# Minibinder variants against a PTS EIIB type-2 domain-containing protein

The target was a PTS EIIB type-2 domain-containing protein from Chloroflexota.

Target sequence: MKKLRIMTVCGFGLGSSMILKITLDGILKENNIQAETFCADSTTAVGESFDVVFTSRDMSQLFKNVNKPVVVIDNFLSKDEIRSKGLEVVQKAAAES

Starting binder sequence: DKYMKIKFKMDGDKIILTGYQVDDNGETFYEREAISVFALMIFLLALGEQVEPVDKESEELFKELIKAAREGKKDRVREIINERNTMYVKQKN

Here is the predicted structure of the unmutated complex.
């Protein structure tokens, strides 16, 4: 499988972007997926090179014209939500590389 | 294995959180954010559900910071961070 670039969109407050990264890296490890997780500011995020983006509902509109998977997370502190919404998307992206 | 290095710095009434990914290739900046003492409490509680400290120093810093943050003691938080400002955490297995 090819190494993915998974973007998270920063700037939510409460350190939630760090929690999202930690959670996502844990899920990737559990599933033996090679990927780079990185954070981008909402003002530059659309211009970044990425394969999958994890973002909030509010910021998901930034990506409506992007031909890449967008995973919308409502509770960045919920590992169950992040896994249930994101794992299959990431696995599919890894297989298509 | 990957782990996170988290640095804390007082900036007035706020705490600057700086996060780095650490692996065999070194440290890579991930994010910096200014947060309140209340938000520090929320951050540390959420963090503790996902990770464990990698050493005794990180464990003690985590325990002392979360206690001070829960009690709203900004001066105590400042005192702790002035003495010890870095902790290392890894995913729980």
């Amino acid at each position: 499988m090819k190494k993915l670039r998974i973007m998270t969109v920063c700037g939510f407050g409460l350190g939630s972007s760090m929690i999202l990264k930690i959670t996502l890296d844990g899920i990737l490890k559990e599933n033996n997926i090679q990927a780079e997780t990185f954070c981008a500011d909402s003002t530059t995020a659309v211009g970044e090179s990425f394969d999958v983006v994890f973002t909030s509902r509010d910021m998901s509109q930034l990506f409506k014209n992007v031909n890449k998977p967008v995973v919308v997370i409502d509770n960045f502190l919920s590992k169950d939500e992040i896994r249930s919404k994101g794992l299959e998307v990431v696995q599919k992206a890894a297989a298509e590389s | 294995d990957k782990y996170m290095k988290i640095k804390f710095k007082m900036d007035g009434d706020k705490i600057i959180l700086t996060g780095y990914q650490v692996d065999d290739n070194g440290e890579t900046f991930y994010e910096r954010e200014a947060i309140s003492v209340f938000a520090l409490m929320i951050f540390l509680l959420a963090l503790g559900e996902q990770v464990e400290p990698v050493d005794k120093e990180s464990e003690e810093l985590f325990k002392e910071l979360i206690k001070a943050a829960r009690e709203g003691k900004k001066d105590r938080v400042r005192e702790i961070i002035n003495e010890r400002n870095t902790m290392y955490v890894k995913q729980k297995n």

All structures and binding effects described here were computed rather than measured.

## Round 1: F43Y+Q91K

The F43Y+Q91K variant was predicted to be far less able to bind the target than the starting design. Binder F43, in helix 1, had rested against target G15, M18 and I19, while binder Q91, in strand 5, had hydrogen-bonded to the backbone of target I22. The variant could not be placed reliably. Either a hydroxyl on that nonpolar patch or the loss of the glutamine amide could have been responsible.

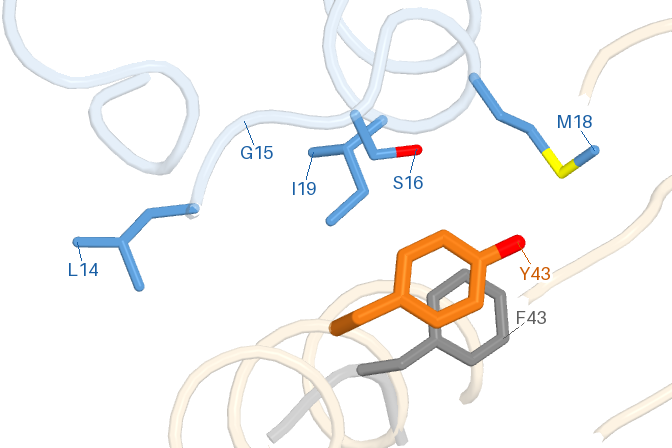
Binder mutation F43Y with target L14, G15, S16, M18 and I19, showing the old side chain in gray, the new one in orange and target residues in blue. Each close-up shows one of several predicted models, with close polar atoms joined by dashes; the text goes by what most predictions agree on, which may be fewer bonds.

## Round 2: K2H+G19M+N93Q

As a result of K2H+G19M+N93Q, much predicted affinity was lost. The original residues had only grazed the target: binder K2 near target D25 and A35, binder G19 near target M18, and binder N93 near target K29. No dependable complex emerged, and such faint contacts did not explain why, although methionine may not have fitted where strand 2 had a glycine.

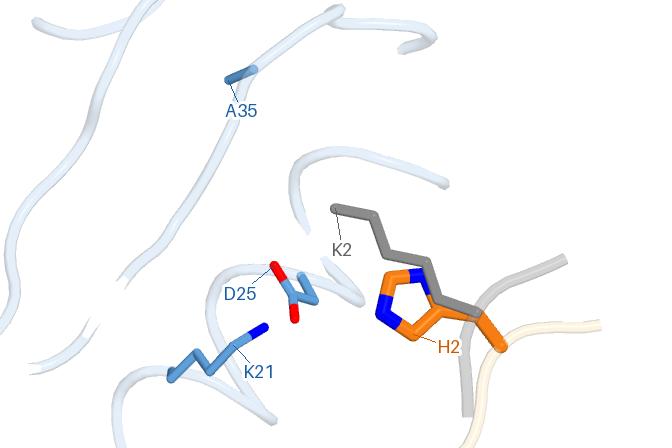
Binder mutation K2H with target K21, D25 and A35.

## Round 3: K2Q+E31H+I35W

K2Q+E31H+I35W yielded a binder expected to grip the target far less firmly than the starting design, which remained the running best. Like binder K2, the strand 3 residues had made only light contact, E31 with target C10, G11, S17 and M18, and I35 with target L14 and G15. The variant had no convincing binding position. Tryptophan may have crowded that target loop, but its effect was not isolated.

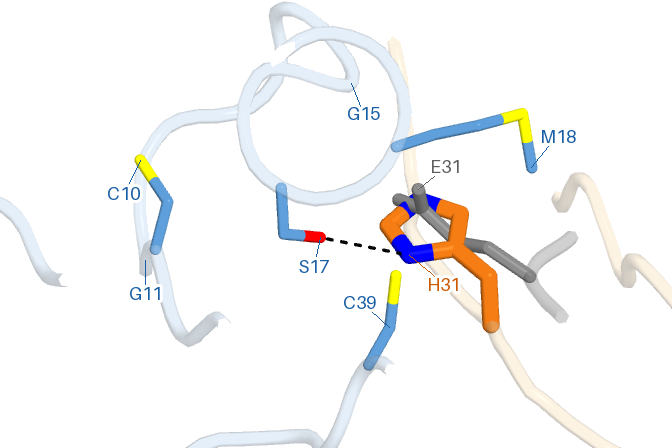
Binder mutation E31H with target C10, G11, S17 and M18.

## Round 4: Q21D+Y30I+E31M

After Q21D+Y30I+E31M, the binder was predicted to hold the target more tightly, and it became the running best. At binder position 21, a hydrogen bond to target K21 became a salt bridge, although the new carboxylate lay near the like-charged target D25. Binder M31 packed against target M18, which the glutamate had only brushed.

Binder I30 kept the tyrosine's packing with target K21 and C39, but gave up contact with M18 and F38 and hydrogen bonds to T8 and the S17 backbone. Binder M4, F43 and L47 also lost some packing. The charge pair and the nonpolar methionine contact plausibly outweighed these losses, though no single mutation could be credited.

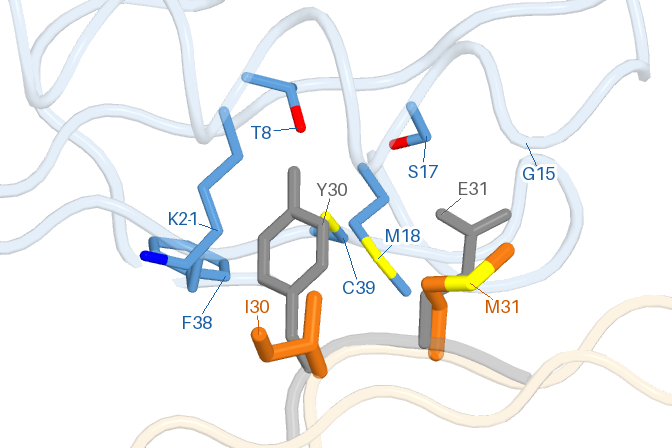
Binder mutations Y30I+E31M with target T8, S17, M18, K21, F38 and C39.

## Round 5: I35N

I35N was predicted to leave the binder less able to bind than the running best. Binder I35 had by now been packing against target L14, whereas asparagine only skimmed L14 and G15. Nearby, binder E33 lost its hydrogen bond to the target L14 backbone. A polar side chain apparently supported this loop contact poorly, and renewed packing of binder F43 on target G15 and binder L47 on target I19 did not compensate.

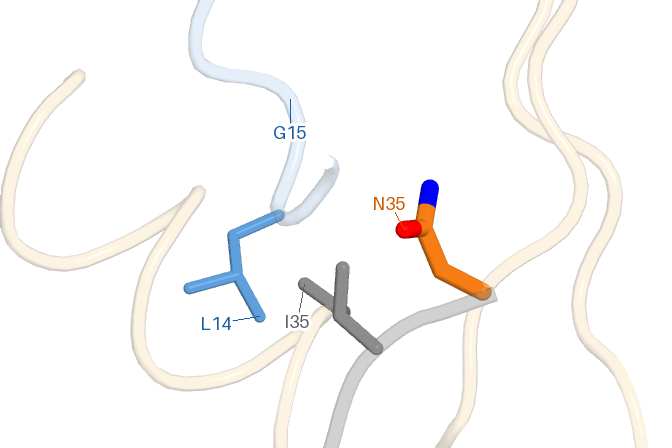
Binder mutation I35N with target L14 and G15.

## Round 6: E33Y+A39L

E33Y+A39L brought a large loss of computed affinity. Binder E33 had lain against target G13 and hydrogen-bonded to the backbone of L14 and G15, while binder A39 had touched target L14. No reliable complex was obtained. A carboxylate suits the backbone NH groups of a glycine-rich loop, so its removal was a plausible cause, as was crowding by the leucine.

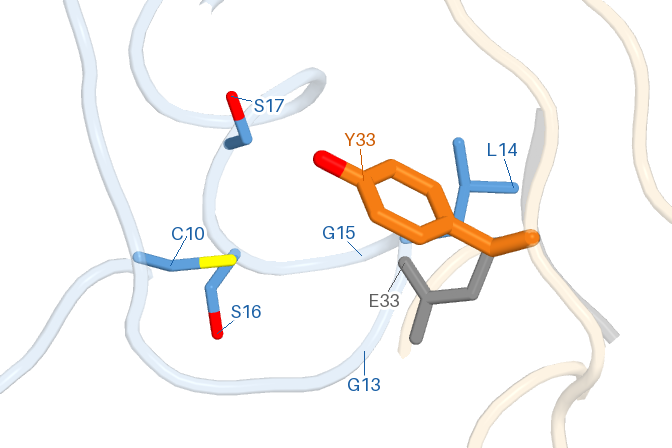
Binder mutation E33Y with target G13, L14, G15 and S16.

## Round 7: I35V

I35V yielded a binder modelled to grip about as firmly as the running best, and it was not kept. Valine gave up the packing against target L14 and only grazed L14 and G15, much as asparagine had. Close packing therefore seemed dispensable at binder position 35, and a nonpolar, β-branched residue suited to a strand may have mattered more.

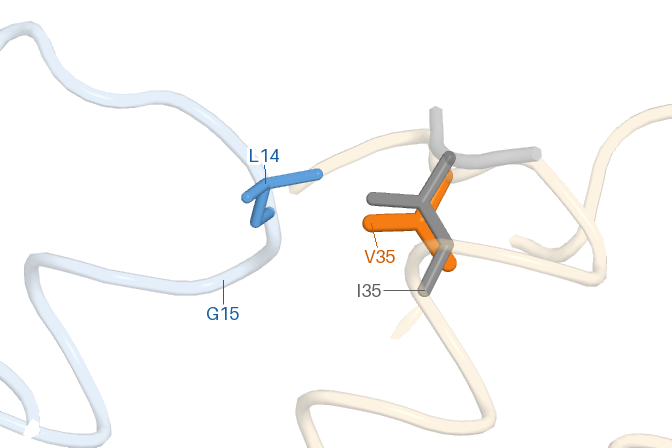
Binder mutation I35V with target L14 and G15.

## Round 8: A34P+A46F+Q50N

After A34P+A46F+Q50N, the binder was expected to hold on about as tightly as the running best, which was retained. Binder F46 reached target I22 in addition to I19, and binder M4 gained contact with target M18. Binder N50 traded the glutamine's packing on target I22 and T23 for faint contact with I22 and K79. Binder position 34 had no steady contact before or after. Gains and losses may have cancelled.

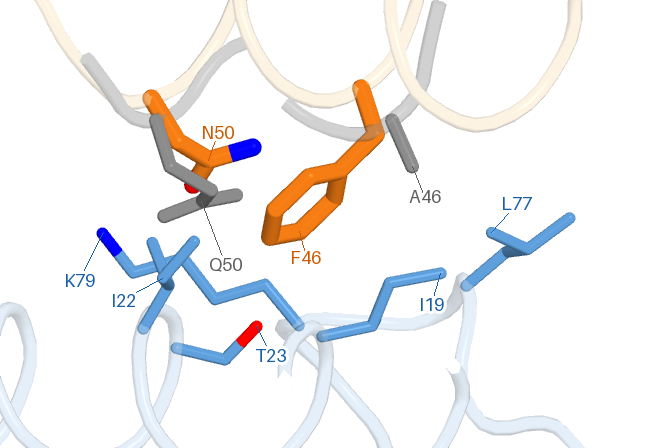
Binder mutations A46F+Q50N with target I19, I22, T23, L77 and K79.

## Round 9: I30Y+E33H+Q91R

The I30Y+E33H+Q91R variant was predicted to be much less able to bind, and it found no dependable position on the target. Binder I30 had packed against target K21 and C39, but the starting design had accommodated tyrosine there. The likelier causes were the replacements of binder E33 and Q91, which had hydrogen-bonded to the target backbone at L14 and G15 and at I22, respectively.

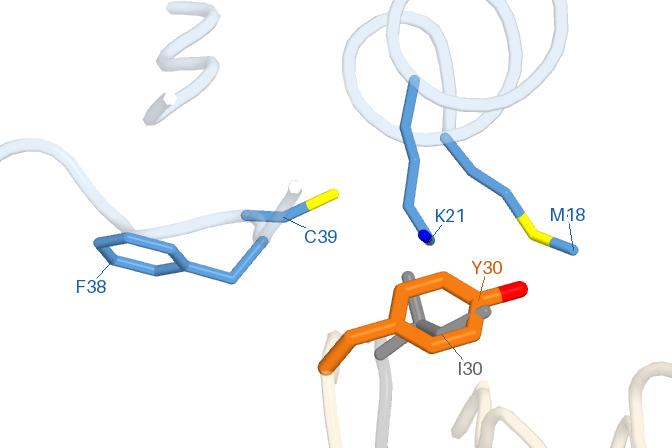
Binder mutation I30Y with target M18, K21, F38 and C39.

## Round 10: E33D+Q91D

As a result of E33D+Q91D, predicted affinity fell sharply, and the complex could not be modelled with confidence. Aspartate preserved the charge of binder E33 but may have been too short to reach the backbone of target L14 and G15. At binder position 91, it removed the amide that had bonded to target I22. This round did not separate the two effects.

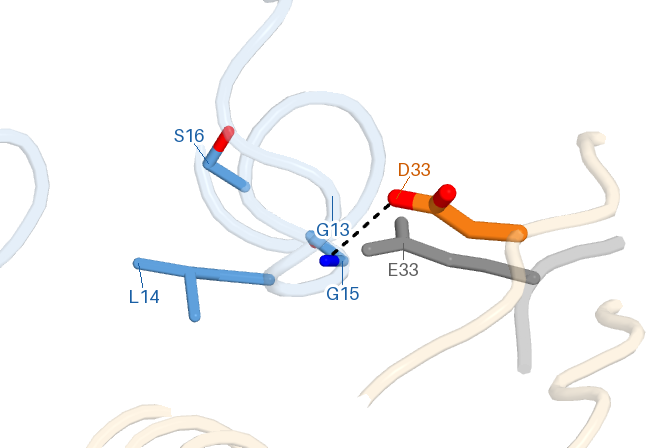
Binder mutation E33D with target G13, L14, G15 and S16.

## Round 11: I30S+A46L+N93D

I30S+A46L+N93D yielded a binder computed to grip less firmly than the running best. Binder S30 still touched target K21, but its packing on target C39 gave way to a hydrogen bond between backbones. Binder L46 reached target L77 as well as I19, and binder Q50 gained a hydrogen bond to target T23.

However, binder D93 lost the asparagine's hydrogen bond to target K29, and binder E33 lost its contacts with target G13 and the L14 backbone. The losses apparently outweighed the gains, and the weakened loop contact recalled round 5.

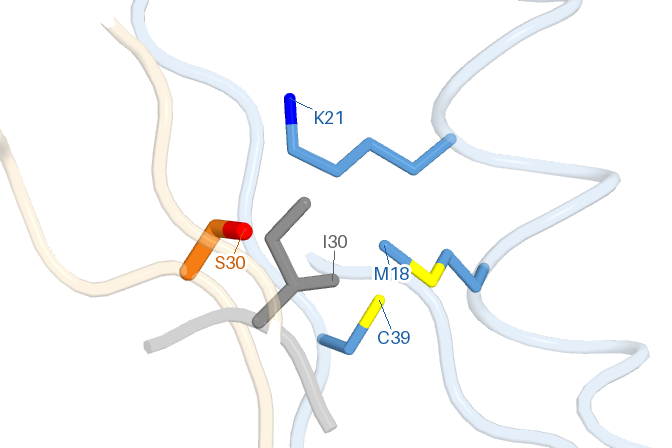
Binder mutation I30S with target M18, K21 and C39.

## Round 12: Q91D

After Q91D, the binder was predicted to hold on far more loosely than the running best, with no reliable bound arrangement. Binder Q91 had hydrogen-bonded to the backbone of target I22, probably by donating to its carbonyl. Aspartate is shorter, cannot donate that bond and would bring negative charge near target D25. This mutation alone could have accounted for round 10.

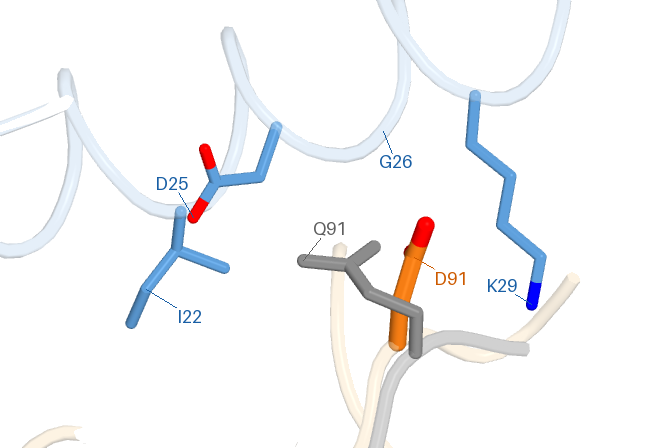
Binder mutation Q91D with target I22, D25, G26 and K29.

## Round 13: L17N+A46L+Q50K

The L17N+A46L+Q50K variant was expected to be far less able to bind, and its placement was uncertain. Binder L17 had only brushed target G15, while binder A46 had packed against target I19 and binder Q50 against target I22 and T23. The lysine may have been repelled by target K79, or the asparagine may have unsettled binder strand 2.

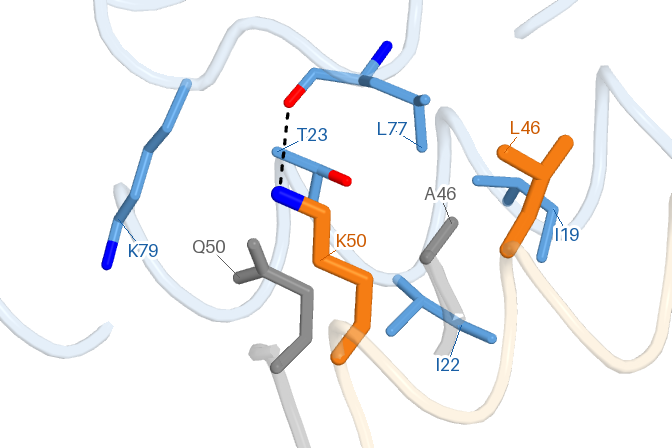
Binder mutations A46L+Q50K with target I19, I22, T23, L77 and K79.

## Round 14: D21L+I42E+L47V

With D21L+I42E+L47V, much of the computed affinity was lost, and no convincing complex formed. Leucine could not maintain the salt bridge from binder D21 to target K21, and glutamate put a charge where binder I42 had met the nonpolar target L77. Either could have been costly. Binder L47 had made only marginal contact with target I19 and I22.

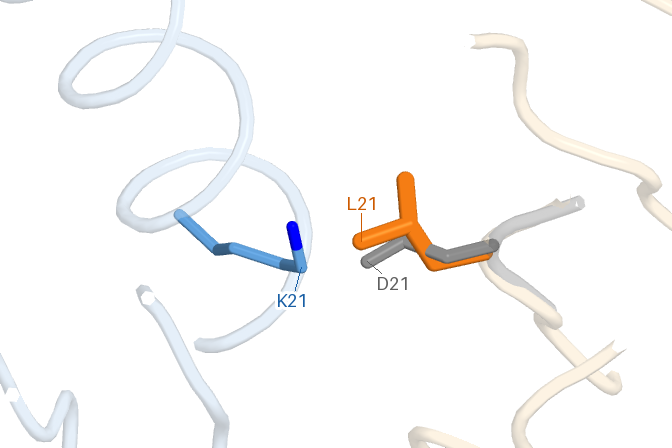
Binder mutation D21L with target K21, the variant overlaid on the earlier design's pose.

## Round 15: Q50N+V54L

Q50N+V54L yielded a binder predicted to grip more firmly, and it replaced the round 4 design as the running best. Binder N50 kept contact with target I22, lost it with T23 and hydrogen-bonded to K79. Binder F43 gained packing on target I22 and binder Q91 bonded to the target G26 backbone, although binder K2 approached the like-charged target K3. Binder position 54, in a loop, had no steady target contact in either form, but an indirect contribution could not be excluded.

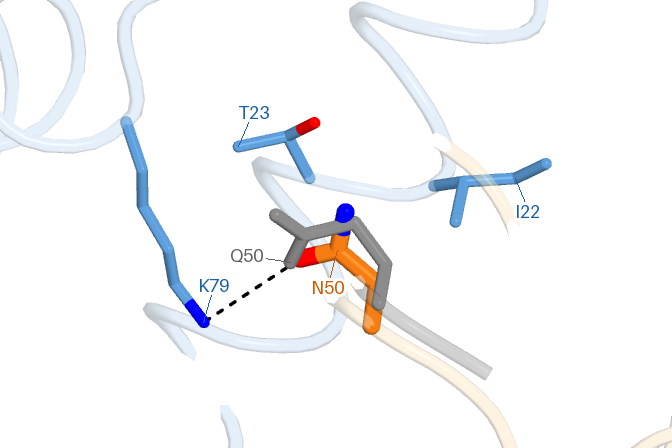
Binder mutation Q50N with target I22, T23 and K79.

## Round 16: M4Y

After M4Y, the binder was modelled to hold the target far more tightly than the running best, and the mutation was carried forward. Binder Y4, in strand 1, preserved the methionine's packing against target I22 and added a hydrogen bond to target D25. Its ring and hydroxyl plausibly suited these adjacent nonpolar and acidic residues. The gain came despite the loss of the recent contacts from binder F43, N50 and Q91 to target I22, K79 and G26, respectively.

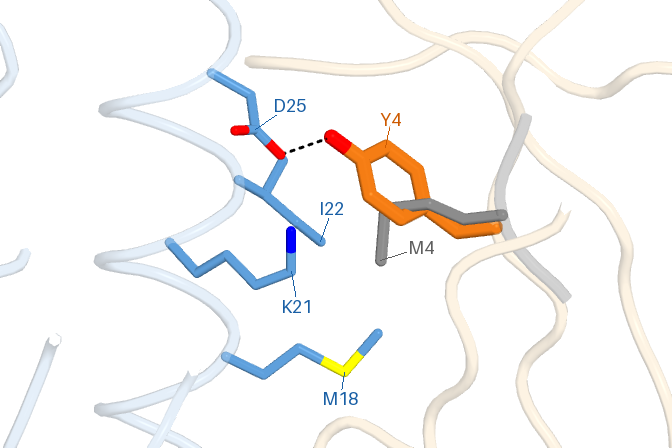
Binder mutation M4Y with target M18, K21, I22 and D25.

## Round 17: A46V+L47V+Q91D

A46V+L47V+Q91D was predicted to leave the binder far less able to bind than the running best. Binder V46 added contact with target L77, binder V47 packed against target I22, and binder N50 regained its bond to target K79. Binder D91 bonded to the target G26 backbone but lost the glutamine's bond to I22 and packing on D25. Given round 12, Q91D was the likeliest cause.

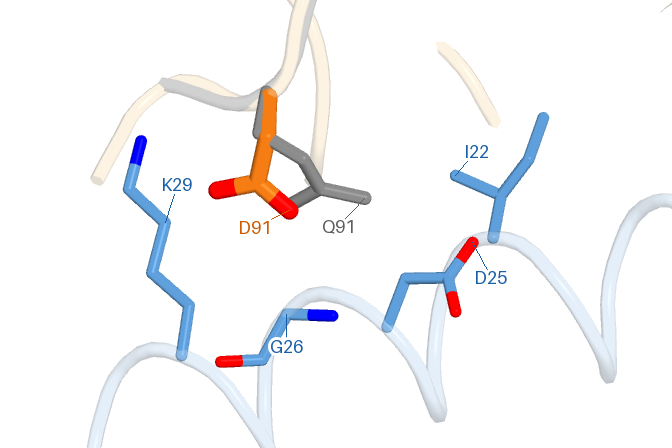
Binder mutation Q91D with target I22, D25, G26 and K29.

## Round 18: I30F+F43V

As a result of I30F+F43V, predicted affinity was essentially neither gained nor lost, and the running best stood. Binder F30 kept contact with target M18 and K21 but not C39, while binder V43 kept target I19 and exchanged M18 for G15. New packing by binder L17, M31 and L47 on target M18, C39 and I22, respectively, may have made up the difference.

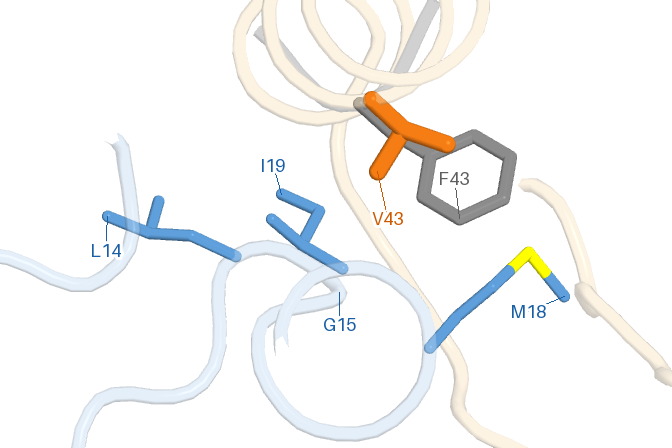
Binder mutation F43V with target L14, G15, M18 and I19.

## The resulting design

The best design overall came from round 16. It carried M4Y+Q21D+Y30I+E31M+Q50N+V54L and was predicted to bind far better than the start, with a confidently modelled interface.

Final binder sequence: DKYYKIKFKMDGDKIILTGYDVDDNGETFIMREAISVFALMIFLLALGENVEPLDKESEELFKELIKAAREGKKDRVREIINERNTMYVKQKN

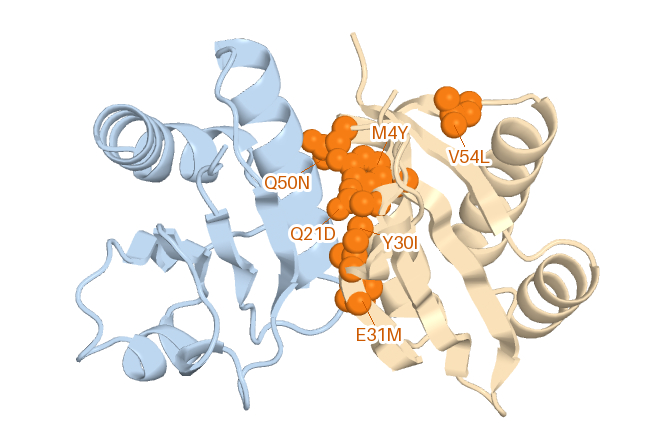
The whole final complex, with the target in pale blue, the binder in pale orange and side chains that differ from the start as orange spheres.

## What the predictions favored

The predictions favored nonpolar cover for target L14, M18, I19 and L77, supplied by binder I30, M31, I35, A39, I42, F43 and A46. Size was partly negotiable: valine was tolerated at binder position 35 and, alongside other mutations, so were valine at 43 and phenylalanine at 30 or 46.

Around that patch, they favored well-matched polar groups. Single mutations supported tyrosine at binder position 4, spanning target I22 and D25, and glutamine at 91, bonding to the target I22 backbone. Combined mutations suggested glutamate at binder position 33 for the target G13–G15 loop, aspartate at 21 opposite target K21, and a neutral amide at 50 beside target I22 and T23.

The clearest things to avoid were aspartate at binder position 91 and asparagine at 35. Replacing binder E33 or D21, placing a charge at 42, 50 or 91, and adding bulk at 19, 35 or 39 also accompanied large predicted losses, although apart from Q91D these mutations were never tested alone.